# Nanobody substitutions against a Nocardia DUF4288 protein

The target is a DUF4288 domain-containing protein from Nocardia.

Target sequence: MAKSPYIAITLFKFTSDAPDHVPLYREDTTLVYAESEEEARELAEVNFRSDEGSYKNEAGDSITVTPTAIIDVTASLTSDLSEGGDLYSRHFRDFEAYSKWETLLDD

Starting nanobody, numbered sequentially along the chain: EVQLVESGGGLVQPGGSLRLSCAASGGTSSSLNVGWFRQAPGKEREFVAAINWNKGKTAYADSVKGRFTISADNSKNTAYLQMNSLKPEDTAVYYCAKYDYYYLSDWGQGTLVTVSS

Every structure and binding outcome here is computed, and none has been measured.

## A59Y+D100E

The binder's A59, in CDR2, rests against target R49 and S50, while its D100, in CDR3, grazes target L43. Does A59Y+D100E leave the nanobody binding the target better or worse than the starting design does?

Prediction: Far worse, with no reliable bound arrangement, so the starting design remains the incumbent. Tyrosine may crowd the target helix, but its effect cannot be separated from that of D100E.

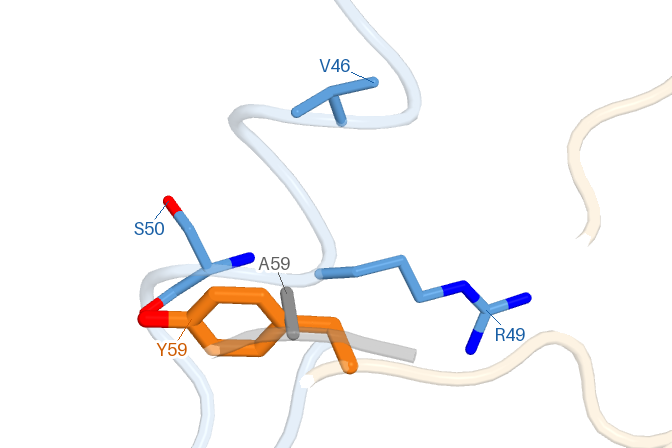
A59Y with target V46, R49 and S50, showing the old side chain in gray, the new one in orange and target residues in blue. The close-ups each come from a single predicted structure, whose polar contacts are dashed; the description keeps to bonds found in a majority of the models.

## Y101L+L104E

In the binder's CDR3, Y101 lies against target N47 and L104 against target L43; their backbones hydrogen-bond to target N47 and K3, respectively. How should Y101L+L104E rank against the incumbent?

Prediction: Far below it, and the binder's placement becomes uncertain. A charge facing hydrophobic target L43 is a plausible cost, though either substitution could be responsible.

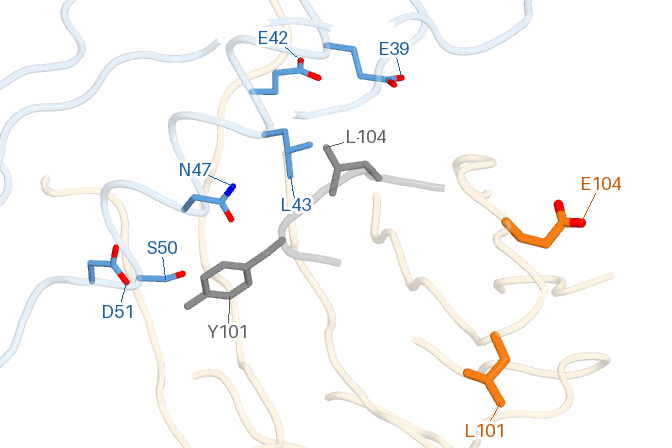
Y101L+L104E overlaid on the earlier pose, with target E39, E42, L43, N47, S50 and D51.

## L104Y

This variant puts an aromatic ring at binder position 104, where leucine meets target L43 and the backbone bonds to target K3. Would L104Y disrupt binding?

Prediction: Yes, severely, and no convincing complex emerges. The space beside the target helix may be too tight for the ring.

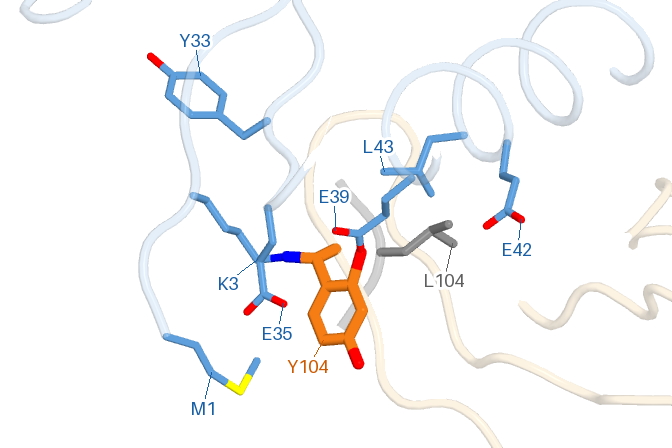
L104Y with target residues including K3, Y33, E39, E42 and L43.

## D100V

Binder D100 only brushes target L43. After D100V, does the binder hold the target more or less avidly?

Prediction: Much less avidly, it seems, with no dependable pose. So faint a contact does not explain the loss; perhaps the branched, nonpolar valine disfavors the loop's binding shape.

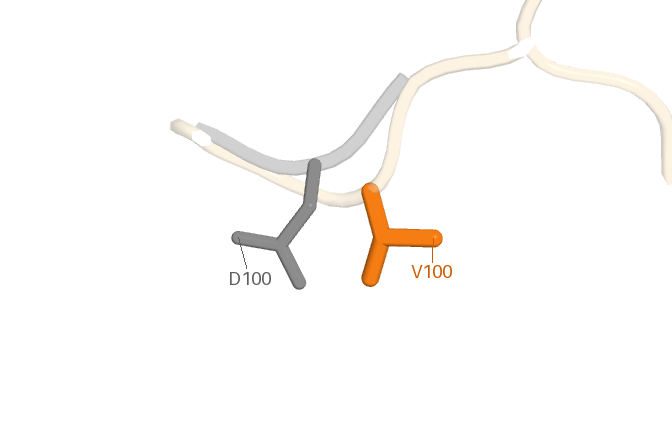
D100V, with no target residue near enough to draw.

## Y99E

The ring of Y99, in the binder's CDR3, covers target L43 and V46. Is Y99E expected to improve on the incumbent?

Prediction: No, it is a large step backward, leaving the binding mode unresolved. Glutamate probably suits this hydrophobic patch poorly, since it removes the ring and brings a charge that prefers water.

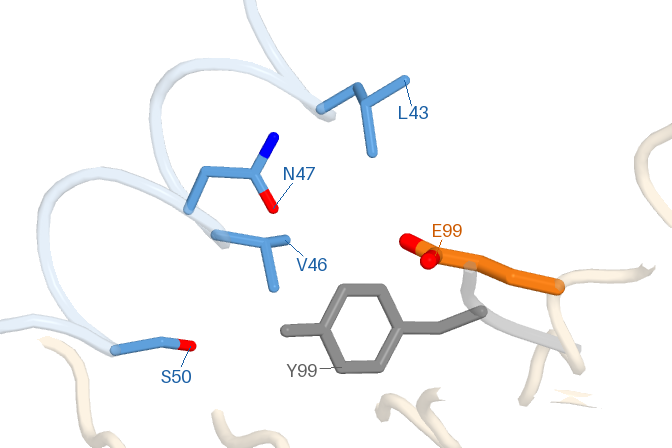
Y99E overlaid on the earlier pose, with target L43, V46, N47 and S50.

## L104I

Binder L104, which contacts target L43 and K3, becomes an isomer that branches closer to the backbone. With L104I, does the nanobody bind the target better or worse than the incumbent does?

Prediction: Better, and this variant becomes the incumbent. I104 keeps the backbone hydrogen bond to target K3 and the packing against L43, and now also meets target E39. The new shape likely fits the helix surface more closely.

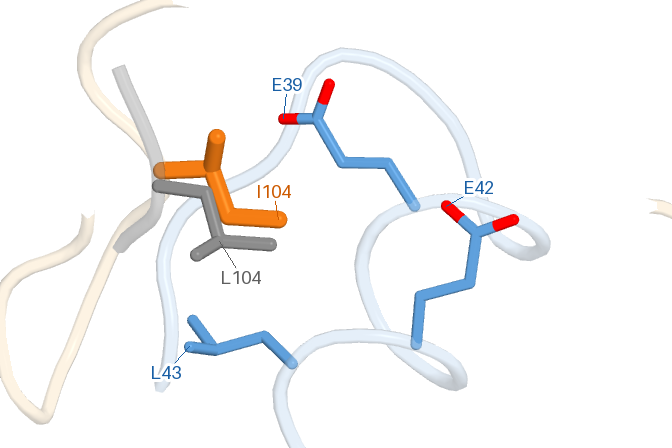
L104I with target E39, E42 and L43.

## K55R

K55, in the binder's CDR2, has no consistent contact with the target. Where should K55R, which keeps the positive charge, rank against the incumbent?

Prediction: Below it. Arginine finds no lasting partner either, and elsewhere binder Y99 loses its packing against target L43. The effect may be indirect, as contacts at position 55 do not explain it.

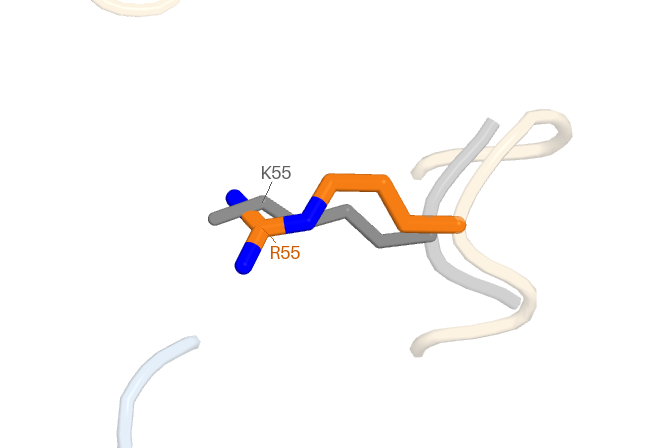
K55R, with no target residue near enough to draw.

## K57L

Binder K57, also in CDR2, hydrogen-bonds to the backbone of target S50. Would K57L disrupt binding?

Prediction: Yes, badly, and the binder can no longer be placed with confidence. Leucine cannot make that side-chain bond, but its particular shape may matter as much as the lost polar group.

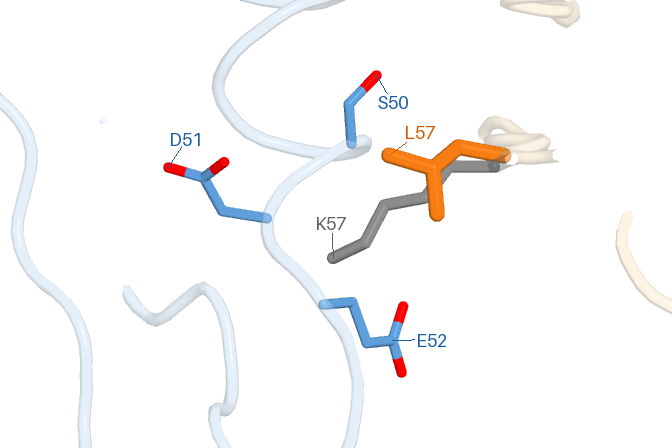
K57L with target S50, D51 and E52.

## A59T+I104V

Binder A59 sits against target R49 and S50, and binder I104 against target E39 and L43. After A59T+I104V enlarges the first and trims the second, is binding more or less avid?

Prediction: Apparently far less avid, without a well-defined complex. Threonine may be cramped or valine may leave a gap; the pair does not reveal which matters.

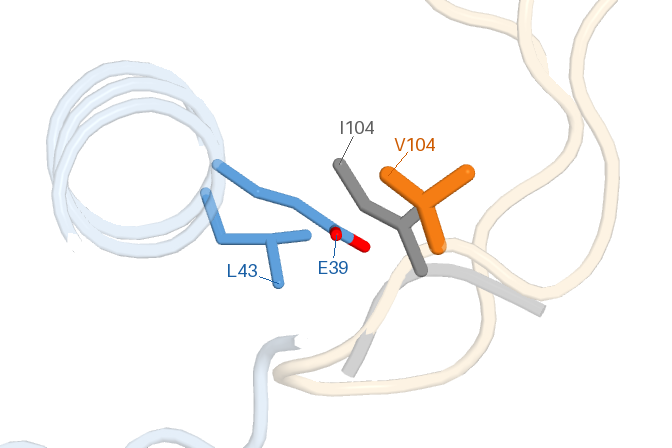
I104V with target E39 and L43.

## I104S

A small, polar serine replaces binder I104, whose side chain touches target E39 and L43. Is I104S an improvement on the incumbent?

Prediction: No, it is a major setback, with no trustworthy pose. Serine could still offer the backbone bond to target K3, so the likelier problem is the missing hydrophobic bulk.

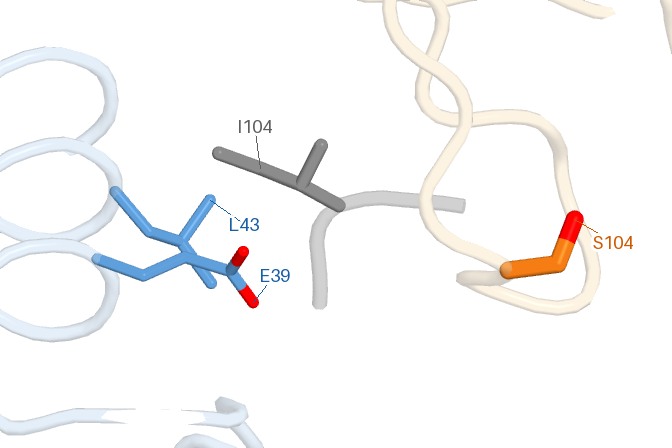
I104S overlaid on the earlier pose, with target E39 and L43.

## A59N+Y103G

Binder A59 adjoins target R49 and S50, while Y103 in CDR3 leans on target K3 and Y33. Does the A59N+Y103G variant bind better or worse than the incumbent?

Prediction: Much worse, and how the two proteins meet is unclear. Glycine removes the ring and may loosen the loop, while asparagine may crowd the helix. Neither effect is isolated here.

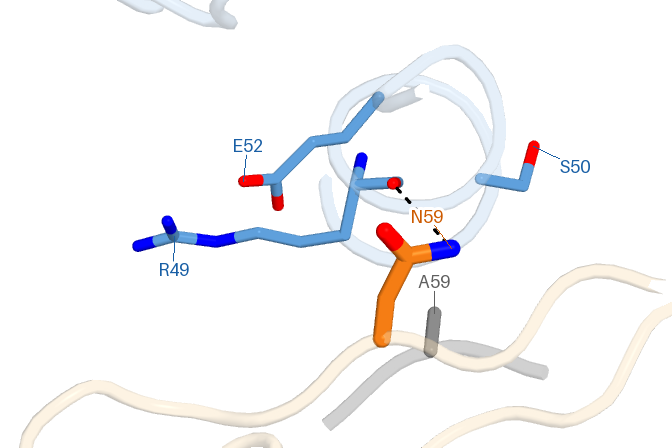
A59N with target R49, S50 and E52.

## Y101V

In the incumbent, binder Y101 holds target N47 through a backbone hydrogen bond. How should Y101V be ranked?

Prediction: About level with the incumbent, which is retained. V101 makes the same backbone bond, suggesting that the tyrosine ring adds little here.

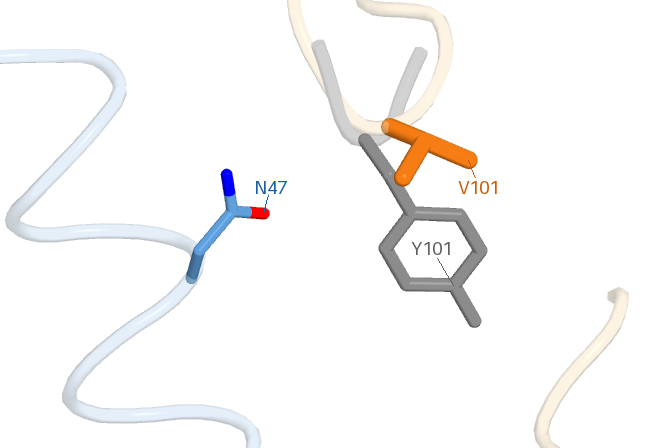
Y101V with target N47.

## A59S

This substitution adds a hydroxyl to binder A59, next to target R49 and S50. Would A59S disrupt binding?

Prediction: Yes, binding weakens. S59 still meets target R49 but no longer packs against S50. This close approach to the helix seems to favor a small, nonpolar side chain.

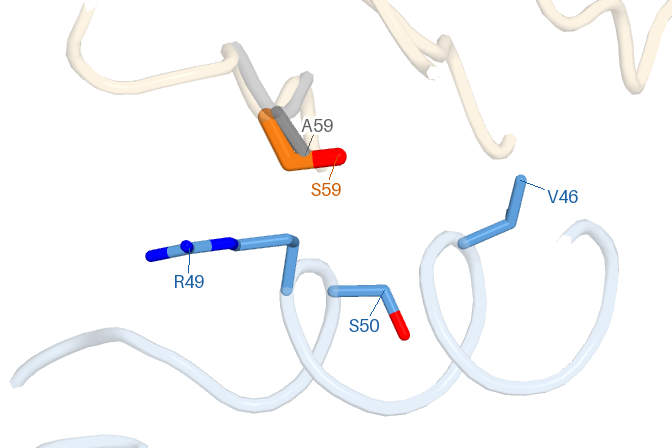
A59S with target V46, R49 and S50.

## Y102N+I104S

Binder Y102, in CDR3, touches target T30 and pairs backbone to backbone with target Y33. Binder I104 lies against target E39 and L43. After Y102N+I104S, is the target bound more or less avidly?

Prediction: Far less avidly, it seems, with no settled binding mode. I104S alone is similarly damaging, so this says little about asparagine at 102.

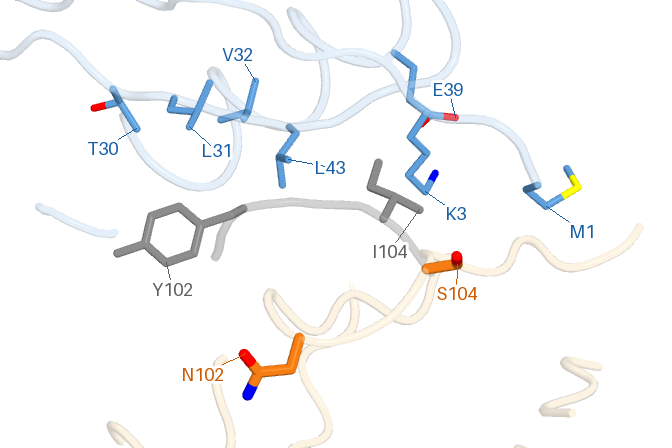
Y102N+I104S overlaid on the earlier pose, with target residues including K3, T30, V32, E39 and L43.

## Y101R

A long, positively charged side chain replaces binder Y101, whose backbone bonds to target N47. Is Y101R expected to be an improvement?

Prediction: Yes, and it joins L104I in the incumbent. R101 keeps the backbone bond, packs against target N47 and forms a salt bridge with target D51. That charge pairing, unavailable to tyrosine or valine, probably explains the gain.

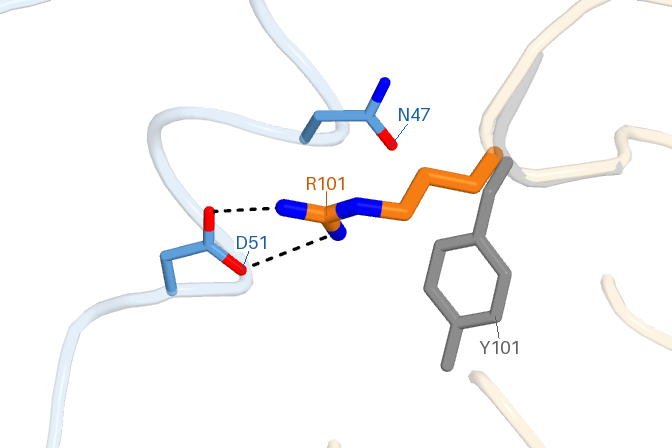
Y101R with target N47 and D51.

## Y99S+R101Y

Binder Y99 covers target L43 and V46, and binder R101 engages target N47 and D51. Compared with the incumbent, does Y99S+R101Y bind the target better or worse?

Prediction: Far worse. S99 only skims target L43. Y101 keeps the N47 contacts and touches target T30, but a hydrogen bond replaces the salt bridge to D51. Elsewhere, binder R45 gains packing against target E42, while binder I104 loses it against target E39. Uncovering the hydrophobic patch and giving up the charge pair probably both contribute.

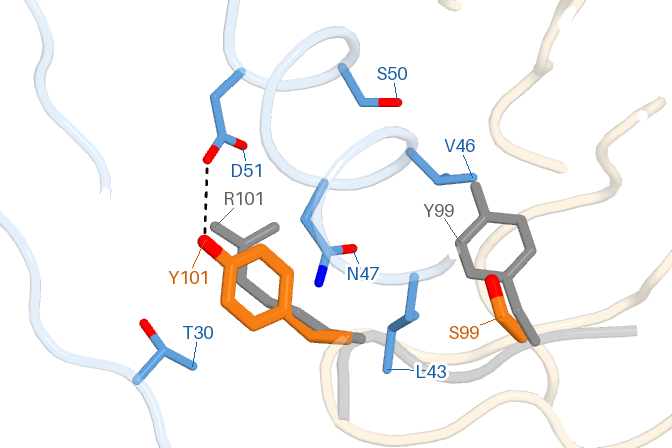
Y99S+R101Y with target T30, L43, V46, N47, S50 and D51.

## K57I+Y102S

Binder K57 now hydrogen-bonds to the backbone of target E52. Binder Y102 touches target T30 and shares a backbone hydrogen bond with target Y33. How should K57I+Y102S rank against the incumbent?

Prediction: Above it, and both substitutions are carried forward. I57 nestles against target S50, while S102 loses the T30 contact but keeps the bond to Y33. In the binder's framework, R45 gains packing against target E42 and D62 gains a salt bridge to target R49.

The backbone may be what counts at 102, but neither substitution can be credited alone. The contacts do not explain why this pair fares so differently from K57L, which is tried in a different background.

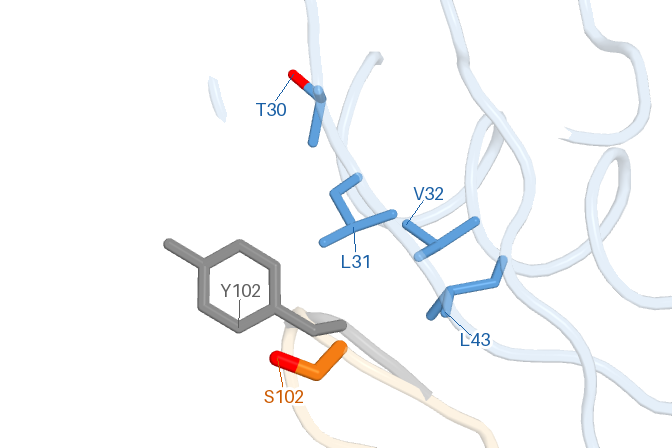
Y102S with target T30, L31, V32 and L43.

## D100S

Binder D100 still makes only glancing contact with target L43. Would D100S disrupt binding?

Prediction: No, binding looks undisturbed, and the incumbent keeps D100. Serine brushes L43 just as lightly. The charge appears dispensable, so valine's earlier cost more likely reflects its branching or nonpolar character.

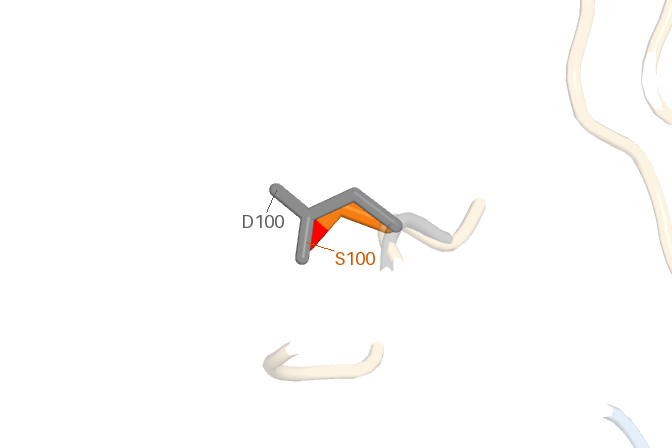
D100S, with no target residue near enough to draw.

## Y99L

An aliphatic side chain replaces the ring of binder Y99, which spans target L43 and V46. After Y99L, is binding more or less avid?

Prediction: Less avid, it seems, so Y99 stays. L99 reaches target V46 but no longer packs against L43. Binder I104 also loses target E39, and framework W107 loses its hydrogen bond to target E39 and its packing against E42. Hydrophobicity alone appears insufficient without the ring's reach.

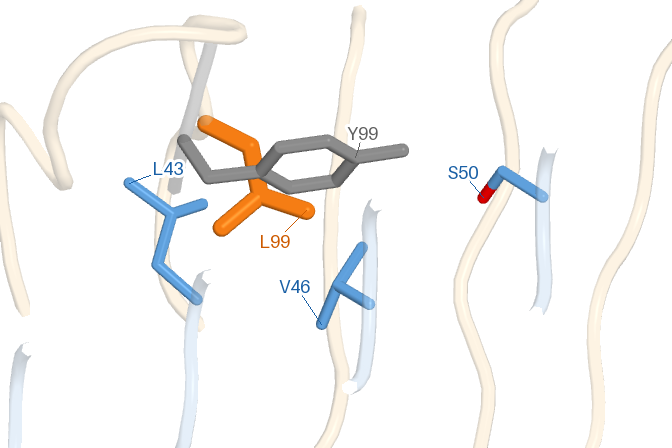
Y99L with target L43, V46 and S50.

## The resulting design

The best design carries K57I+Y101R+Y102S+L104I. It is predicted to bind far better than the starting nanobody, with moderate confidence in the modelled interface.

Final sequence: EVQLVESGGGLVQPGGSLRLSCAASGGTSSSLNVGWFRQAPGKEREFVAAINWNKGITAYADSVKGRFTISADNSKNTAYLQMNSLKPEDTAVYYCAKYDRSYISDWGQGTLVTVSS

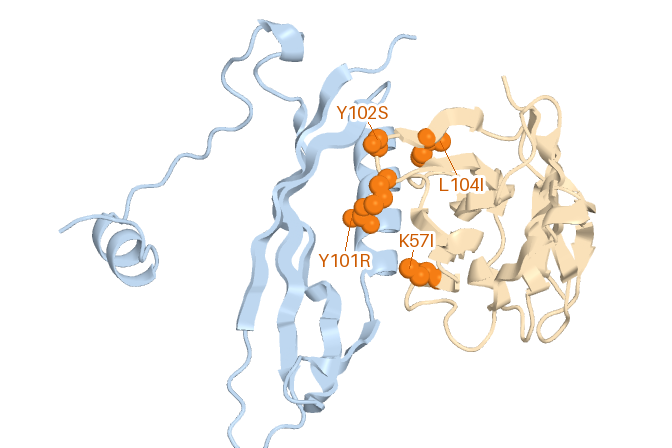
The whole final complex, with the target in pale blue, the binder in pale orange and side chains that differ from the start as orange spheres.

## What does this target want from a binder?

The predictions favor closely fitted hydrophobic packing along the target helix around L43 and V46. On the binder, that means tyrosine at 99 to span both residues, isoleucine at 104 against target E39 and L43, and a small alanine at 59 beside target R49 and S50. Framework F37, F47 and W107 also line the helix, though no variant tests them.

Around that patch, the models favor complementary charges. Binder R101 pairs with target D51, and the untested framework residues R45, D62 and K65 pair with target E42, R49 and E52, respectively.

The CDR3 backbone at 101, 102 and 104 bonds to target N47, Y33 and K3, respectively, while binder Y103 rests against the latter two. Serine at binder 102 is favored together with isoleucine at 57, and position 100 accepts either aspartate or serine.

The predictions argue against glutamate or leucine at binder 99, tyrosine or serine at 104, and even the modest step to serine at 59. They also disfavor K57L, D100V and K55R, the last two a reminder that residues with little or no target contact are not always free to change.